# Designing a minibinder against ribosomal protein uL30

The target was large ribosomal subunit protein uL30 from Methanococcus maripaludis.

Target sequence: MAYAVVRVRGSVGVRGDIADTMKMLRLHRVNHCVIIPDTEHYTGMIKKVKDYVTYGEIDKDTLVALILKRGRLPGNKRLSEELVKELTELPVEELAEKVIAGEIKIKDTPIKPVFRLHPPRKGYDRAGVKKGFSIGGALGYRSGKINDLLNKMM

Starting binder sequence: DDEGEVERMLQPYREGASASEILIAIMRFRYALYKAKDPEERRILAIILKVLRRFKAEAEERERRAHHQ

Modelled complex:
Amino acid sequence: MAYAVVRVRGSVGVRGDIADTMKMLRLHRVNHCVIIPDTEHYTGMIKKVKDYVTYGEIDKDTLVALILKRGRLPGNKRLSEELVKELTELPVEELAEKVIAGEIKIKDTPIKPVFRLHPPRKGYDRAGVKKGFSIGGALGYRSGKINDLLNKMM
Amino acid sequence: DDEGEVERMLQPYREGASASEILIAIMRFRYALYKAKDPEERRILAIILKVLRRFKAEAEERERRAHHQ
């Protein structure tokens, strides 16, 4: 399976090690999203940045939508079902399946490894970006609810 | 000929890469072809892709047989 990780807090006062980890994840700006495999290495990185991001298991339909709506090639060129098939030799649905399975990483494709998203419709969770999801805030693990958030940000 | 020379250069993929690894290489050359304007560069890239697609098919068959057993 794969995680979608969305950066929700900015850089003010961030410790150097946390900033380095966010740089390694390519999460340079608020509302940026990356897709990462569920490995010990990446899970450890998420834990280090947990107070600045929200994450959960992305499903196939959401990843397909993310690729088609917010996926970009170098030069900020948009994608289509046809262009994805042309450049990856896979239908977008199959590409999404392989990414979720960990067989292909987004960075292995011509698609930029960071998805720039809009701020979510009606804002982030009501308790704000400095409190955890379990208490009504935006931070941390939200399991399948990440898909609801991503759909508000496309 | 050019195809024979390309095939020789690409033998590491035939001998040491999984079908997924070959697909990743194909995607790199597909994007290079998408960008390329020079007719000779496009011709060579097309040959590279033809060879890699053949090697990928061979790898897929080996992997299918291994899983079926």

All the structures and binding effects described here were predicted by computation, and none was measured.

## The second helix along the target surface

Our first variant, L23->M/I24->K/I26->L/M27->F, was predicted to bind more weakly than the starting design. All four mutations lay in the binder's second helix. K24 added a salt bridge to target D108, against which I24 had only packed, and F27 kept the methionine's contacts with target T88, I104 and T109 while also reaching P110.

But there were costs. Binder residue 23 moved from target L90 to I104, residue 26 let go of target E89, and the unchanged binder R30 lost its salt bridge to target E86 and its packing against E86 and L87. The rigid phenylalanine may have nudged the helix, though no single mutation could be blamed. The starting design remained the parent sequence, the one on which the next variant was built.

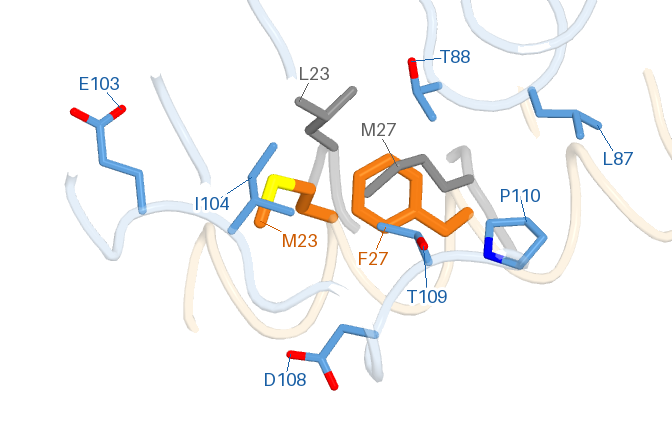
M27->F and L23->M near target T88, I104, T109 and P110, with old side chains in gray, new ones in orange and target residues in blue. Here and below, any dashes link polar atoms that lie close in one sampled model; some don't hold up in repeat predictions, and the text doesn't count them.

With I26->N/Y31->V/Y34->H, computed binding went down sharply. In the parent sequence, I26 rested against target E89, Y31 against target P74, L87 and P110, and Y34 against target L83 and L87. The variant could not be placed reliably on the target, so there were no new contacts to inspect. Prolines and leucines offer a nonpolar surface suited to broad aromatic rings, which a small valine and a more polar histidine probably covered poorly. The variant was dropped.

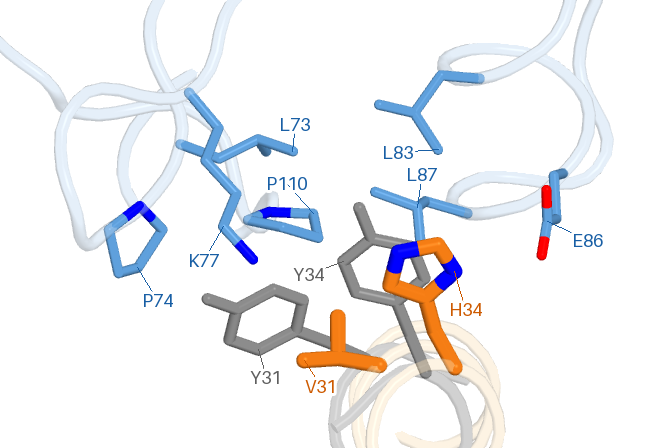
Y34->H and Y31->V, shown with target P74, L83, L87 and P110.

S20->R/I26->W/M27->L was predicted to impair binding severely, and it was discarded. Binder S20 had only grazed target E103, whereas I26 lay against target E89 and M27 fitted among target T88, I104 and T109. Again, no trustworthy binding arrangement emerged. Arginine and tryptophan may have added too much bulk, or branched leucine may have fitted badly where flexible methionine had been.

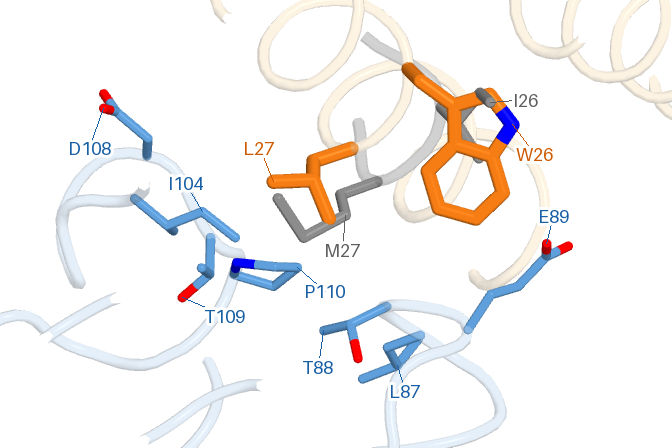
M27->L and I26->W beside target T88, E89, I104 and T109.

## Around target E86 and E89

R8->G/E21->Q/I26->M was predicted to be tolerated, with little change in binding. Binder positions 8 and 21 had no lasting contact with the target before or after, and M26 leaned on target E89 as isoleucine had. Either nonpolar side chain can plausibly lie along the carbon stem of a glutamate. Nearby, binder L23 gained contact with target E89, while binder M27 lost target I104 and binder R30 lost its packing and backbone hydrogen bond with target E86. The parent sequence stayed as it was.

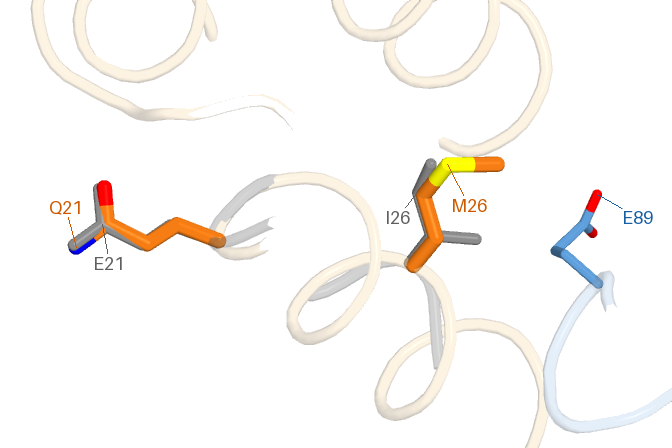
I26->M and E21->Q, with target E89.

Next came E7->A/I26->R/R30->N/L49->I, which left computed binding about level and was not kept. Binder R26 replaced packing against target E89 with a salt bridge. N30 gave up the arginine's salt bridge to target E86 but hydrogen-bonded to the backbone of E86 and L87, and also to E89. Binder position 7 stayed off the interface, and I49 just brushed target E89. Elsewhere, binder Y34 gained target L73 and binder M27 lost target I104. The gains and losses may simply have cancelled.

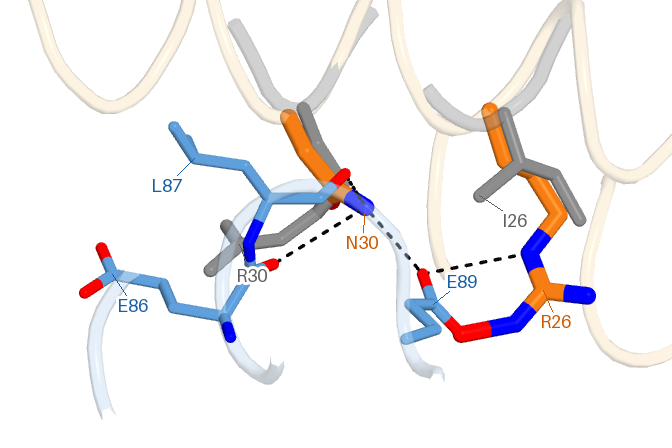
R30->N and I26->R alongside target E86, L87 and E89.

E7->A/R8->G/R30->N was predicted to bind more tightly, and it became the new parent sequence. Binder N30 again exchanged the salt bridge to target E86 for added hydrogen bonds to the L87 backbone and E89, this time with binder I26 left in place. Binder L23 picked up target E89, and binder Y34 picked up target L73. Neither mutation in the first helix made steady contact.

One reading was that a shorter side chain at position 30 let the helix settle against the target, and that I26->R or L49->I had offset this benefit in the previous variant. That remained an inference, since R30->N was not tested alone.

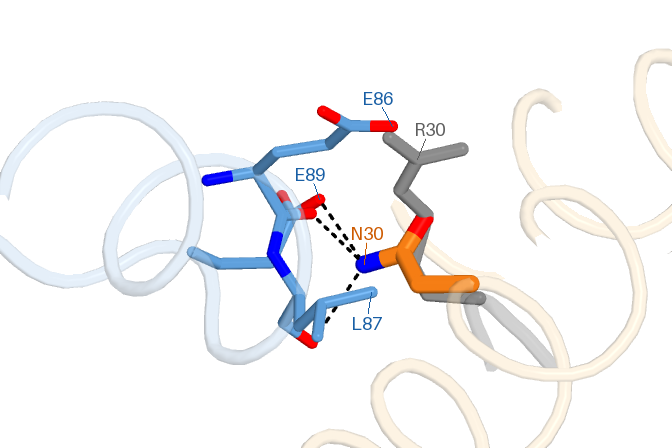
R30->N facing target E86, L87 and E89.

## The central contacts and the scaffold around them

F29->Y/K35->L/D38->S/L49->I was predicted to improve binding slightly, and all four mutations were carried forward. Binder positions 29 and 35 sat in the second helix, 38 in the following loop and 49 in the third helix. None engaged the target consistently in either form, so the contacts did not explain this small gain.

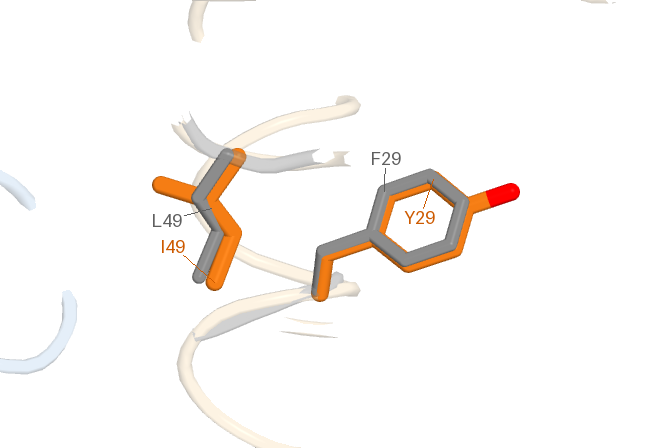
F29->Y and L49->I, with no target residue near enough to be drawn.

M27->I/N30->H/Y31->L/R53->Y was predicted to be highly damaging and was set aside. In the parent sequence, M27 packed against target T88 and T109, N30 supplied its hydrogen bonds, and Y31 covered target L73, P74, L87 and P110. From the third helix, binder R53 formed a salt bridge with target E89, which an uncharged tyrosine could not preserve. The variant had no dependable modelled position on the target. Disturbing packing, hydrogen bonding and charge pairing together was probably too much, but their shares could not be separated.

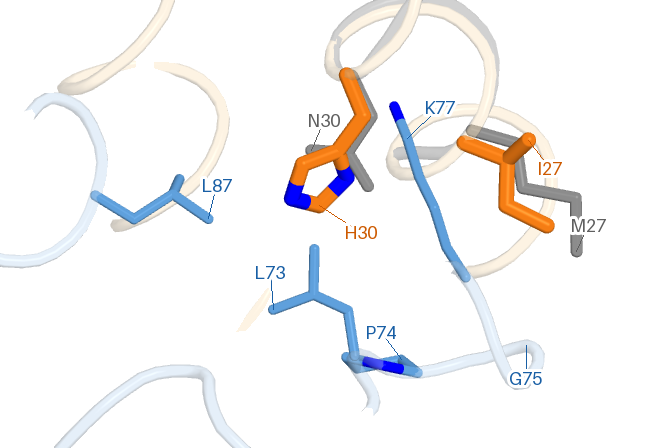
N30->H and M27->I, with the old binder laid onto the new pose, near target L73, P74, K77 and L87.

Computed binding hardly moved with A36->S/S38->D/I47->A, so the parent sequence was retained. Binder loop positions 36 and 38 and third-helix position 47 made no persistent contact before or after. Their lying outside the interface would fit this indifference, even to a restored negative charge at 38.

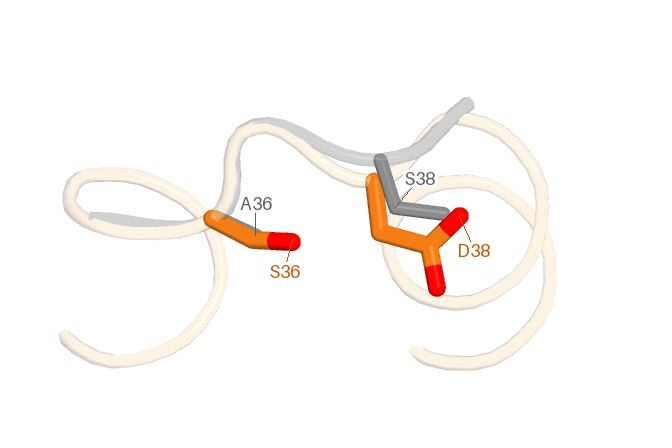
A36->S and S38->D, with no target residue within drawing distance.

The variant I26->H/M27->N/Y34->V was predicted to bind far more weakly and was rejected. Binder I26 had packed against target E89, M27 against target T88 and T109, and Y34 against target L73, L83 and L87. The new complex was too uncertain for its contacts to be read. Making two nonpolar side chains polar while shrinking an aromatic one probably stripped away much of the helix's packing surface.

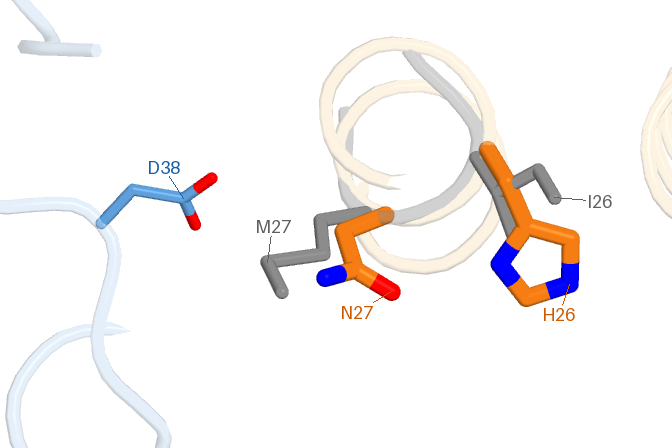
M27->N and I26->H, with the old binder superimposed on the new pose and target D38 drawn.

## Binder positions 20 and 30 and their surroundings

For S20->A/N30->R/Y31->F, computed binding went down, and the parent sequence stood. Binder A20 made only glancing contact with target E103, and F31 kept the same target partners as tyrosine. R30 formed a salt bridge with target E89 but lacked the asparagine's hydrogen bond to the L87 backbone.

Binder L23 also lost target E89, although it gained L90, and binder Y34 lost target L73. Those lost contacts were the very ones that had appeared when N30 entered the parent sequence. This suggested that the long arginine seated the helix less well, though a cost from the other mutations could not be excluded.

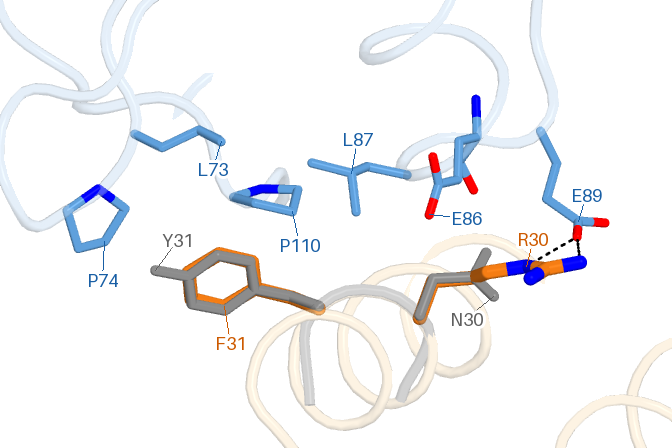
Y31->F and N30->R among target L73, P74, E86, L87, E89 and P110.

Q11->M/S20->T/I47->A was predicted to be slightly advantageous, and it became the parent sequence. Where binder S20 had no steady partner, T20 lightly touched target E103 and I104, and binder L23 gained packing against target L90. Binder positions 11 and 47 stayed out of the interface. Threonine's extra methyl group may have filled a little space at this edge, but its contribution was not isolated.

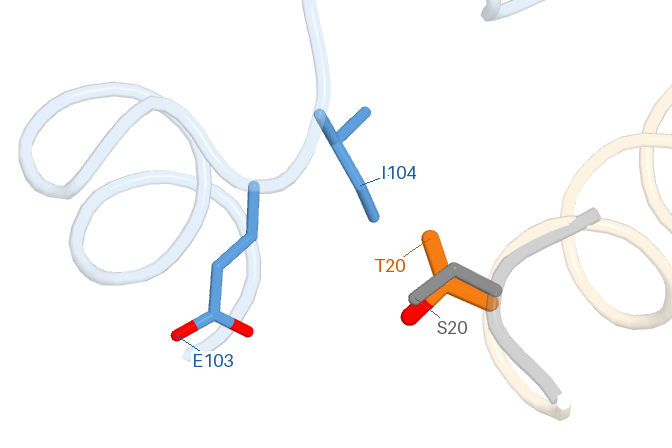
S20->T next to target E103 and I104.

E5->R/M11->Q/E21->Q was predicted to leave binding essentially unchanged and was not adopted. None of these binder positions held a contact with the target, with either side chain. Because this variant undid Q11->M at no evident cost, that methionine seemed an unlikely source of the preceding gain.

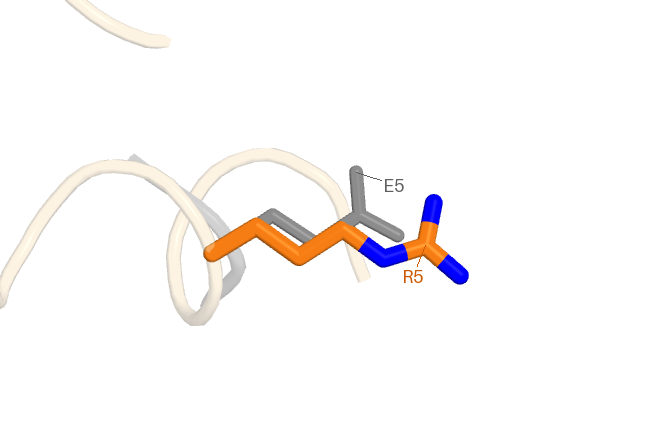
E5->R, with no target residue close enough to appear.

E5->R/N30->A/A36->S/S38->D was predicted to be tolerated, binding about as well as the parent sequence, which was kept. Binder A30 still packed against target L87 but lost the asparagine's hydrogen bonds to E86, L87 and E89. The other mutated positions remained out of contact. This was a useful caution, because those attractive hydrogen bonds appeared dispensable here. Unless the other mutations compensated, compact size at position 30 may have mattered more than polarity.

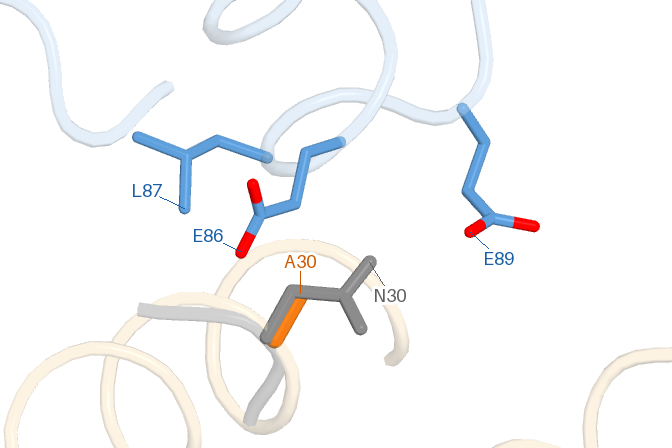
N30->A opposite target E86, L87 and E89.

## The interface as a whole

The best design overall was the one produced by Q11->M/S20->T/I47->A, which also carried E7->A/R8->G/R30->N and F29->Y/K35->L/D38->S/L49->I. It was predicted to bind far more tightly than the starting design, with a confidently modelled interface.

Final binder sequence: DDEGEVAGMLMPYREGASATEILIAIMRYNYALYLAKSPEERRILAAIIKVLRRFKAEAEERERRAHHQ

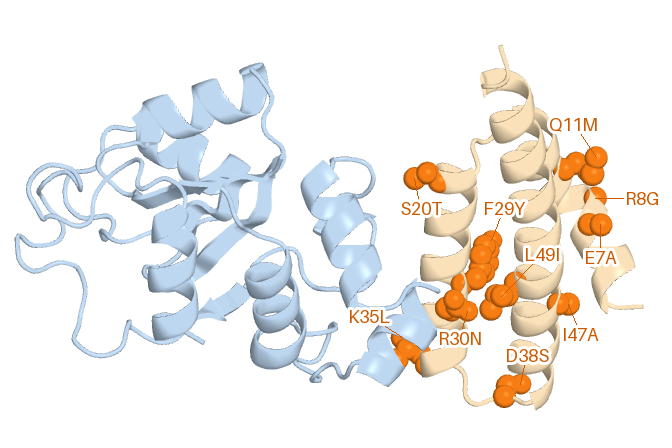
The whole final complex, with the target in pale blue, the binder in pale orange and side chains that differ from the start as orange spheres.

So what did this target want? The predictions favored a largely nonpolar face on the binder's second helix. L23 lay against target E89 and L90, I24 against target D108, I26 against target E89, and flexible M27 against target T88 and T109. Methionine also appeared acceptable at 26. Further along, aromatic Y31 and Y34 covered the target patch formed by L73, P74, L83, L87 and P110.

At binder position 30, the predictions favored a compact residue beside target L87, with asparagine retained and alanine tolerated. Positively charged binder R53 paired with target E89, and threonine at binder position 20 may have added a little at the rim.

The predictions argued against returning to arginine at 30, and against trusting a new salt bridge when neighboring packing was lost. Above all, they disfavored replacing several central packing residues at once. Every variant that altered binder M27, Y31 or Y34 was predicted to bind more weakly, although each carried other mutations too.